# Antibody Fv variants against a Streptomyces nitroreductase/quinone reductase family protein

Target sequence: MTSSIEEIITRFRANGGEVGGPFAGKHILLLHTVGRRSGQPLVNPLLYLTEGEALVVAGVNGGAEHDPQWVADLVAAGRATVELPDRQVVVRPYVLRGGDEYDRLYVRLLEYWSDLRAYSARAPRTIPIIKLERLAPAGCRVA

Starting Fv, numbered sequentially along each chain: VH: QVQLTESGPGLVAPSQSLSITCTVSGFSLKKRAIHWVRQPPGKGLEWLVVIYAGGDTSYNSALKSRLSISKDNSKSQVFLKMNSLQTDDTAMYYCARGSTFDYWGQGTTLTVSS VL: DIELTQSPATLSVTPGDSVSLSCRASQSVGKVLHWYQQKSHESPRLLIKYVSTLESGIPSRFSGSGSGTDFTLSINSVETEDFGMYFCQQNIQEFATFGGGTKLEIK

The predicted pose of the binder on its target:
């Protein structure tokens, strides 16, 4: 039986971010987005890695022809809440579709999650990499 | 079987320091954040501080100069210290788990009185 | 600094009434808002997380709604065990704040 998104979210919240199955031992975040046309709130479980203060995710969509909807929704909103195992943070997205930074982060993601190679080969597009840069906490102003 | 238990001195004189401990069981401090929250008698809840799974912290800005938090993952203990106590620090002190505060301790009363 | 304003401060009702409690944030907290019940001489108890998700073991007569800055806790057909204090809480951006609370009491 394939786990539903609701089941993944429930496991994440119950088990300190552990969701099991193909993601056992991987870092998962929950990206909270709002559908840009529907206005519906959505929660998107994603693999991520950390680079400095940024969280790095990819719009894999199983190697499908189009990016997952959350990429466009996130860009349209310009910010989002990310649920981590022990906290929530507000982030700003920066989408990468090529270039030196893209290539470097792709290699890091591939070393972390080797299945990305197969999905990239299947996709008739460049899988976007999104840097999620944390905004400063409300009570702290950083120069 | 998740449990949090606070322990502290009960009664402290003004200008002294508070040292209280939250002992946890049924989960790992390496995976969950612990927050401290206080409640003065007959009043609402005031968030004080958090220590996250990785050891980083965030403090209530009004109290930051007087608070420190630390933990010992192997002993399943979180330690709160507050300096320069005054009578208005009299409250019930709770520890609570995670970003949703899904489990709370029973609390420990601190009375600051001369 | 994100302030949460709860209203009313006190709500007097008869068992069987249906009620709504308000929590208003000074700035958007998205869906990161939680509700707690505190009975006399007890620790707070999580009722609802992320606006509308009931915590395990909480009766279905409790529900939550809202987003952004305006949030509501609803209790359909209040029971005698429901009397006590209710608090909302947010903790986006790693700082938590609580609302001032609503006391639900018997009329």
């Amino acid at each position: 039986m394939t786990s539903s998104i609701e089941e993944i979210i429930t496991r994440f919240r119950a088990n300190g971010g552990e969701v099991g199955g193909p993601f056992a031992g991987k870092h998962i975040l929950l990206l909270h987005t709002v559908g840009r046309r529907s206005g519906q709130p959505l929660v998107n479980p994603l693999l991520y890695l950390t680079e400095g203060e940024a969280l790095v995710v990819a719009g894999v969509n199983g190697g499908a022809e189009h990016d997952p909807q959350w990429v466009a929704d996130l860009v349209a909103a310009g910010r989002a809440t990310v649920e981590l195992p022990d906290r929530q943070v507000v982030v700003r997205p920066y989408v990468l579709r090529g270039g030196d930074e893209y290539d470097r982060l792709y290699v890091r993601l591939l070393e972390y999650w080797s299945d990305l190679r197969a999905y990239s080969a299947r996709a008739p597009r460049t899988i976007p990499i999104i840097k999620l840069e944390r905004l400063a906490p409300a009570g702290c102003r950083v120069a | 079987q998740v449990q949090l238990t606070e322990s502290g001195p009960g009664l402290v004189a003004p200008s002294q320091s508070l040292s209280i401990t939250c002992t946890v069981s049924g989960f790992s401090l390496k995976k969950r954040a612990i927050h401290w929250v206080r409640q003065p008698p007959g009043k609402g809840l005031e968030w004080l501080v958090v220590i996250y799974a990785g050891g980083d912290t965030s403090y209530n800005s009004a109290l930051k100069s007087r608070l420190s938090i630390s933990k010992d993952n192997s002993k399943s203990q979180v330690f709160l210290k507050m300096n320069s106590l005054q009578t208005d620090d009299t409250a019930m002190y709770y520890c609570a788990r995670g970003s949703t505060f899904d489990y709370w301790g029973q609390g420990t009363t601190l009375t600051v009185s001369s | 600094d994100i302030e949460l304003t709860q209203s009313p401060a006190t709500l007097s009702v008869t068992p069987g009434d249906s009620v709504s409690l308000s929590c208003r944030a000074s700035q958007s907290v998205g869906k990161v808002l939680h509700w707690y019940q505190q009975k006399s001489h007890e620790s707070p108890r999580l009722l609802i997380k992320y606006v509308s998700t009931l915590e395990s073991g909480i009766p279905s007569r409790f529900s939550g709604s809202g987003s952004g800055t305006d949030f509501t806790l609803s209790i359909n057909s209040v029971e005698t065990e429901d009397f006590g204090m209710y608090f909302c809480q947010q903790n986006i951006q790693e700082f938590a704040t609580f609302g001032g609370g609503t006391k639900l009491e018997i009329k």

All structures and binding effects described here came from computation, and none was measured.

## Heavy A53E + heavy D56W + light Y50H

Heavy Ala53 hydrogen-bonded through its backbone to target Asp86, and heavy Asp56 formed a salt bridge with target Arg87, both from CDR-H2. Light Tyr50, in CDR-L2, lay against target Arg13 and hydrogen-bonded to Glu83 and Gln88.

This variant was expected to bind far more weakly than the starting Fv, which remained the working design. It could not be placed reliably on the target. Losing a salt bridge and putting an acid near Asp86 were plausible costs, but no mutation was isolated.

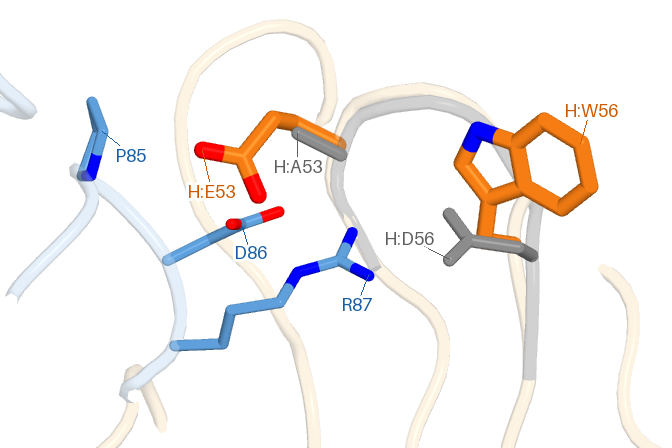
Heavy A53E + D56W laid onto the earlier pose near target Pro85, Asp86 and Arg87, with old side chains gray, new ones orange and target residues blue. The close-ups each come from a single predicted structure, whose polar contacts are dashed; some don't hold up in repeat predictions, and the text doesn't count them.

## Light V32F + F95T

Light Val32, in CDR-L1, rested on target Gln88, while light Phe95, in CDR-L3, grazed target Ala138 and Gly139.

Against the working design, the pair was predicted to bind better, and both mutations were carried forward. Light Phe32 spread across target His32, Thr81, Glu83 and Gln88, whereas light Thr95 stayed peripheral. The Fv repositioned, reaching target Arg141 to Ala143 but losing hydrogen bonds from heavy Arg32 and Ser99. The broad ring probably covered the target's strands better than valine, although the mutations were not separated.

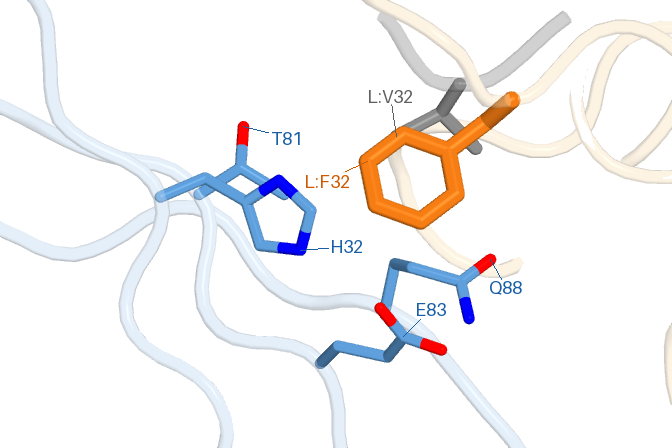
Light V32F with target His32, Thr81, Glu83 and Gln88.

## Light N91Y

Light Asn91, in CDR-L3, hydrogen-bonded to target Gln88.

The model suggested that N91Y raised affinity, and it joined the working design. The tyrosine itself only brushed target Asp86 and Gln88. However, heavy Arg32 gained a salt bridge to Asp86 and contact with target Gly16, and the backbone hydrogen bond to Asp86 passed from heavy Ala53 to heavy Ala33. The benefit therefore seemed indirect, arising from a better arrangement around that acid.

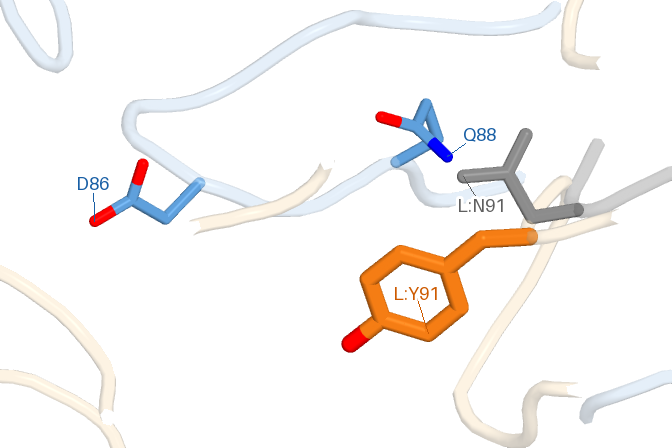
Light N91Y with target Asp86 and Gln88.

## Light I92Y + Q93N

In CDR-L3, light Ile92 skimmed target Gln88, and light Gln93 sat against target Val90 and Pro137.

The variant was expected to bind on par with the working design and was not kept. Light Tyr92 hydrogen-bonded to target Thr81 and reached Val90, while the shorter light Asn93 lost Pro137. The gain and loss may have cancelled.

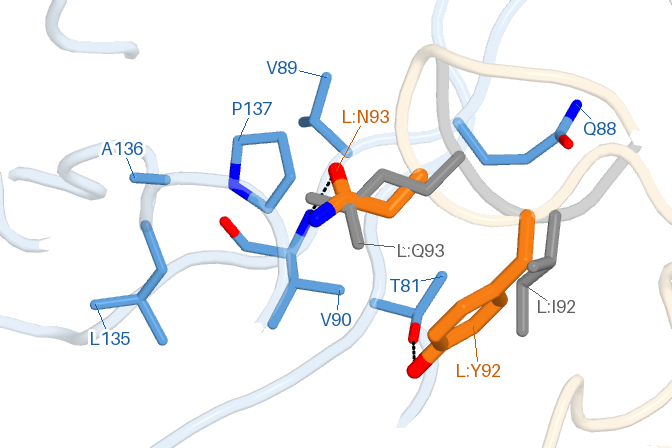
Light I92Y + Q93N among target residues including Thr81, Val90 and Pro137.

## Heavy Y52F + light I92Y + light Q93N

The same light mutations were joined by one at heavy Tyr52, whose CDR-H2 side chain leaned on target Arg87.

Relative to the working design, the combination was predicted to bind about equally well, so nothing was adopted. Heavy Phe52 kept the Arg87 contact, suggesting that the hydroxyl was dispensable. Light Tyr92 again bonded to target Thr81, and heavy Ser99 gained hydrogen bonds to target Asp86 and Arg87, without evident benefit.

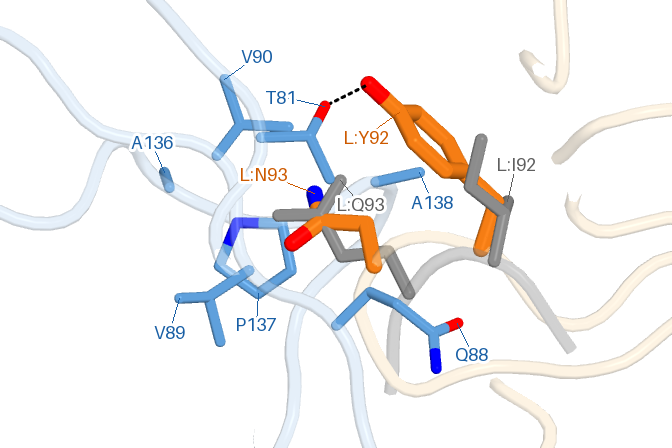
Light I92Y + Q93N with target residues including Thr81, Gln88, Val90 and Pro137.

## Heavy G98Y

Heavy Gly98, in CDR-H3, lay at the fringe of target Asp86.

Modelling put affinity far lower than before, and glycine stayed. The tyrosine hydrogen-bonded to the backbone of target Arg13, but heavy Arg32 and Ala33 lost their bonds to Asp86. A bulky side chain here probably crowded the arrangement around the aspartate.

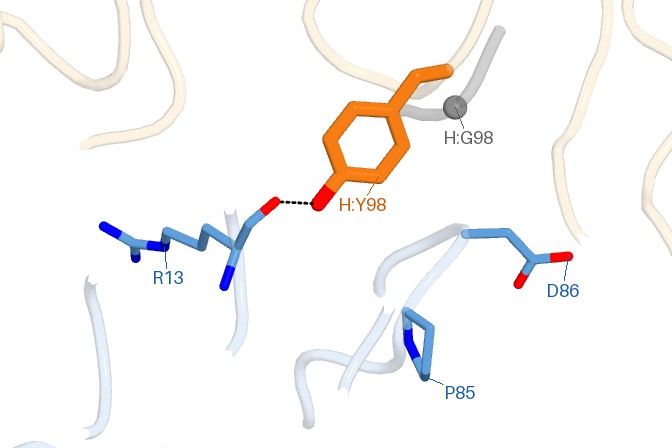
Heavy G98Y with target Arg13, Pro85 and Asp86.

## Heavy Y52F + light Q93N

Heavy Tyr52 contacted target Arg87, and light Gln93 contacted target Val90 and Pro137.

The expected binding roughly matched that of the working design, which stood unchanged. Both replacements preserved those contacts, and light Asn93 added hydrogen bonds to the target backbone at Gln88, Val90 and Ala136. Such bonds may merely replace bonds to water, which could explain why they earned nothing.

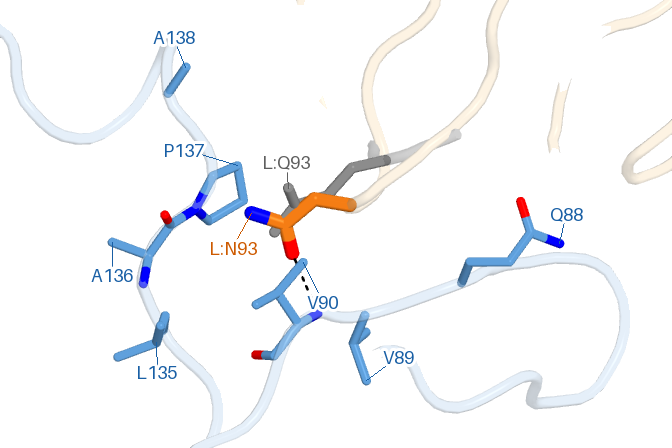
Light Q93N with target residues including Gln88, Val90, Ala136 and Pro137.

## Heavy R32Y

Heavy Arg32, in CDR-H1, touched target Gly16 and paired its charge with target Asp86.

Compared with the working design, R32Y was predicted to bind far worse and was dropped. Tyrosine kept the Gly16 contact and hydrogen-bonded to that residue's backbone, but could not form the salt bridge. Heavy Ala33 also let go of Asp86. New neutral contacts from heavy Tyr52, Ala53 and Ser99 apparently could not replace a positive charge near the aspartate.

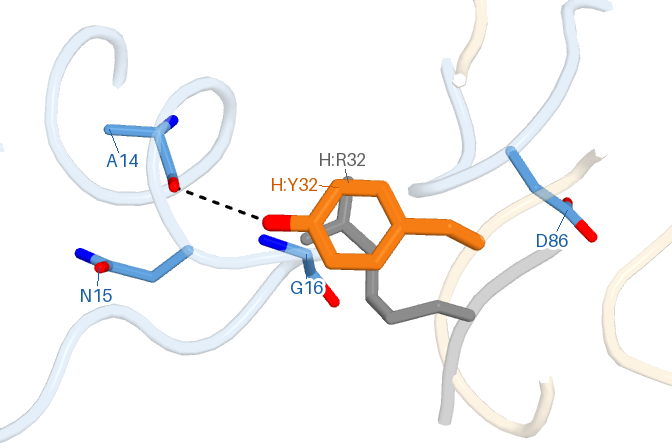
Heavy R32Y with target Ala14, Asn15, Gly16 and Asp86.

## Heavy A53R + light Q93N

Heavy Ala53 by now had no stable partner on the target, while light Gln93 still met target Val90 and Pro137.

The model left affinity about where it was, and neither mutation was retained. In a shifted pose, heavy Arg53 reached target Gly16, Pro85 and Asp86, while heavy Arg32 gave up its salt bridge. Light Asn93 stayed against Val90 and Pro137. One arginine may have compensated for the other by keeping positive charge near Asp86.

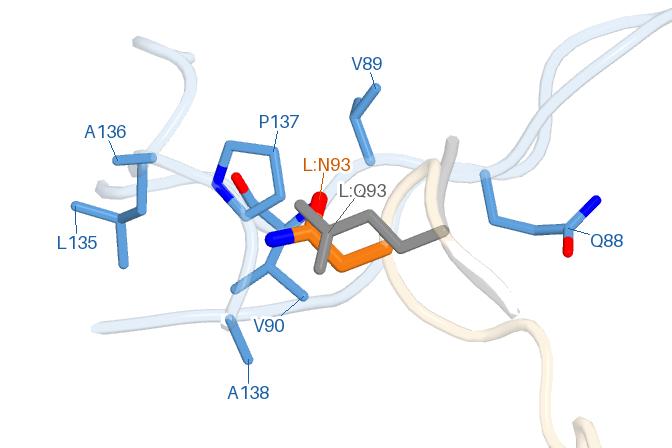
Light Q93N with target residues including Val89, Val90 and Pro137.

## Heavy Y52P + light Y50N

Heavy Tyr52 lay along target Arg87, and light Tyr50 along target Arg13.

This variant was expected to bind much more weakly than the working design and was discarded. No trustworthy binding orientation emerged. Aromatic rings suit arginine's flat, charged end, and both were removed. Proline may also have distorted CDR-H2, so the cause remained uncertain.

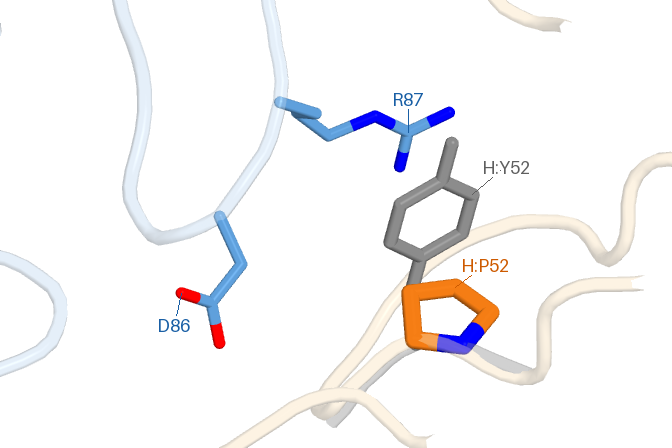
Heavy Y52P laid onto the earlier pose beside target Asp86 and Arg87.

## Heavy A33I + Y52F + S99P

Heavy Ala33 (CDR-H1) and Ser99 (CDR-H3) both nestled against target Asp86, the alanine also bonding through its backbone. Heavy Tyr52 flanked target Arg87.

Against the working design, the trio was predicted to bind far worse and was set aside. The Fv moved: heavy Ile33 still touched Asp86 but lost the hydrogen bond, heavy Pro99 hardly reached it, and heavy Arg32 lost its salt bridge. A new salt bridge from light Glu94 to target Arg134 did not make up for this. Since Y52F had been tolerated elsewhere, the bulkier isoleucine or rigid proline was the likelier cause.

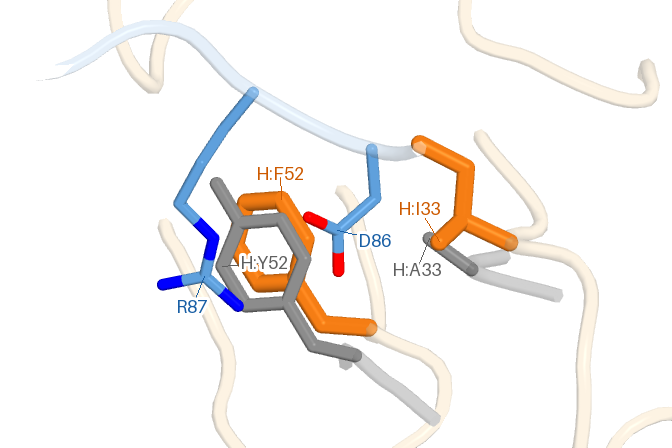
Heavy A33I + Y52F with target Asp86 and Arg87.

## Heavy Y52F + light G30L + light I92Y

Light Gly30, in CDR-L1, made no lasting target contact. Light Ile92 skimmed target Gln88, and heavy Tyr52 rested on target Arg87.

The model suggested higher affinity than before, and all three mutations entered the working design. Light Leu30 and Tyr92 both settled against target Thr81, the tyrosine with a hydrogen bond, while heavy Phe52 retained Arg87. Hydrogen bonds also appeared from heavy Ser99 and light Tyr91 to target Asp86, and from light Gln93 to target Gln88. Fuller coverage of Thr81 may have helped. Leucine could not take sole credit, because the earlier variants with Y52F or I92Y had also carried Q93N.

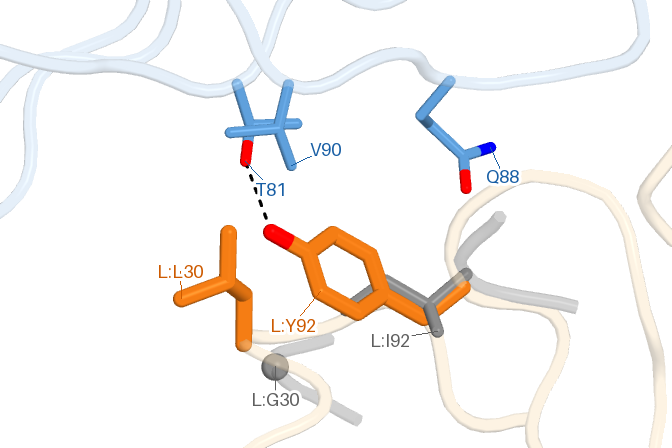
Light G30L + I92Y with target Thr81, Gln88 and Val90.

## Light F32G

Light Phe32 covered target His32, Thr81, Glu83 and Gln88.

The variant was expected to bind more weakly than the working design, so phenylalanine was retained. Glycine made only glancing contact with Thr81 and Gln88. The Fv shifted, and heavy Arg32, Ala33 and Ser99 lost bonds to target Asp86. The ring thus seemed both to cover its own patch and to steady the wider interface.

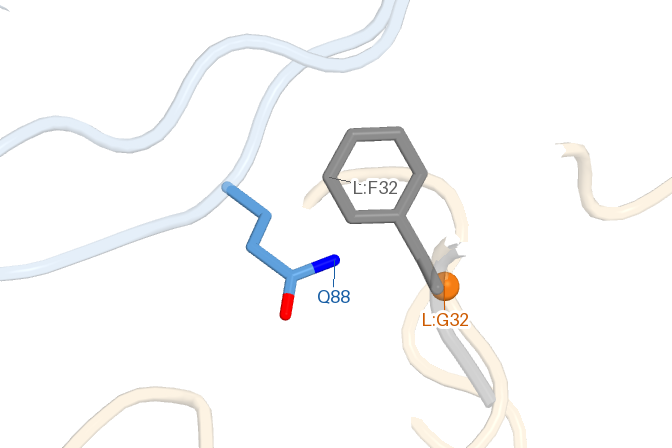
Light F32G near target Gln88, with the old binder laid onto the new pose.

## Heavy R32N + light Y91L + light T95G

Heavy Arg32 engaged target Gly16 and Asp86, and light Tyr91 hydrogen-bonded to the Asp86 backbone. Light Thr95 had no consistent contact.

Versus the working design, this combination was predicted to bind far worse and was not taken up. Heavy Asn32 and light Gly95 stayed clear of the target, and light Leu91 only grazed target Gln88. The pose changed, and heavy Ala33 and Ser99 lost their bonds to Asp86. Dismantling that network was the likely cost, consistent with R32Y, though the individual shares were unknown.

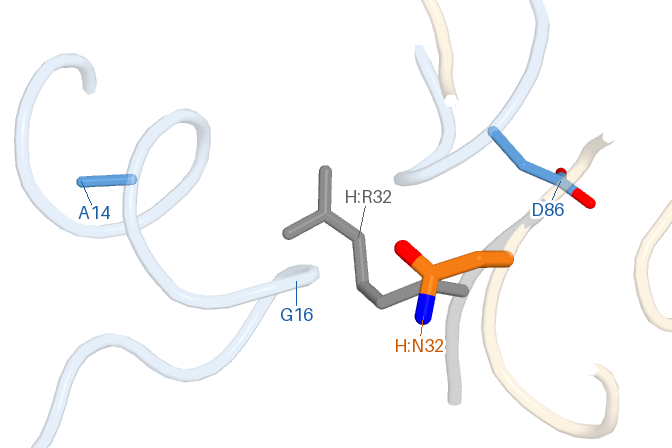
Heavy R32N with target Ala14, Gly16 and Asp86.

## The final design and what the target wants

The best design carried heavy Y52F and light G30L + V32F + N91Y + I92Y + F95T. It had a confidently modelled interface and was predicted to bind far better than the starting Fv.

Final sequence: VH: QVQLTESGPGLVAPSQSLSITCTVSGFSLKKRAIHWVRQPPGKGLEWLVVIFAGGDTSYNSALKSRLSISKDNSKSQVFLKMNSLQTDDTAMYYCARGSTFDYWGQGTTLTVSS VL: DIELTQSPATLSVTPGDSVSLSCRASQSVLKFLHWYQQKSHESPRLLIKYVSTLESGIPSRFSGSGSGTDFTLSINSVETEDFGMYFCQQYYQETATFGGGTKLEIK

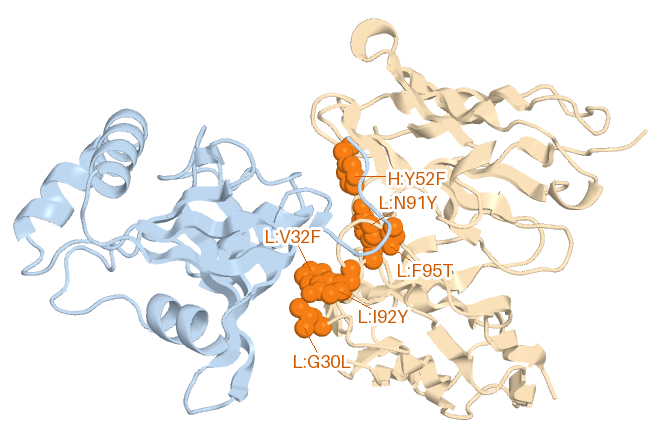
The final complex, with the target pale blue, the binder pale orange and side chains that differ from the start as orange spheres.

The predictions favored a binder organized around target Asp86: arginine at heavy 32 for charge pairing, small residues at heavy 33, 98 and 99, and tyrosine at light 91. Target Arg87 was served by an aromatic ring at heavy 52 and acids at heavy 56 and light 94, the latter also pairing with target Arg134. Light Tyr50 covered target Arg13.

On the neighboring strands, the models favored phenylalanine at light 32, and leucine at light 30 together with tyrosine at light 92 over target Thr81. Either glutamine or asparagine appeared acceptable at light 93.

The predictions argued against removing the positive charge near Asp86, crowding that residue or stripping the ring from light 32. Combinations that replaced light Tyr50 along with CDR-H2 residues also fared very poorly. Extra hydrogen bonds alone were an unreliable guide to predicted affinity.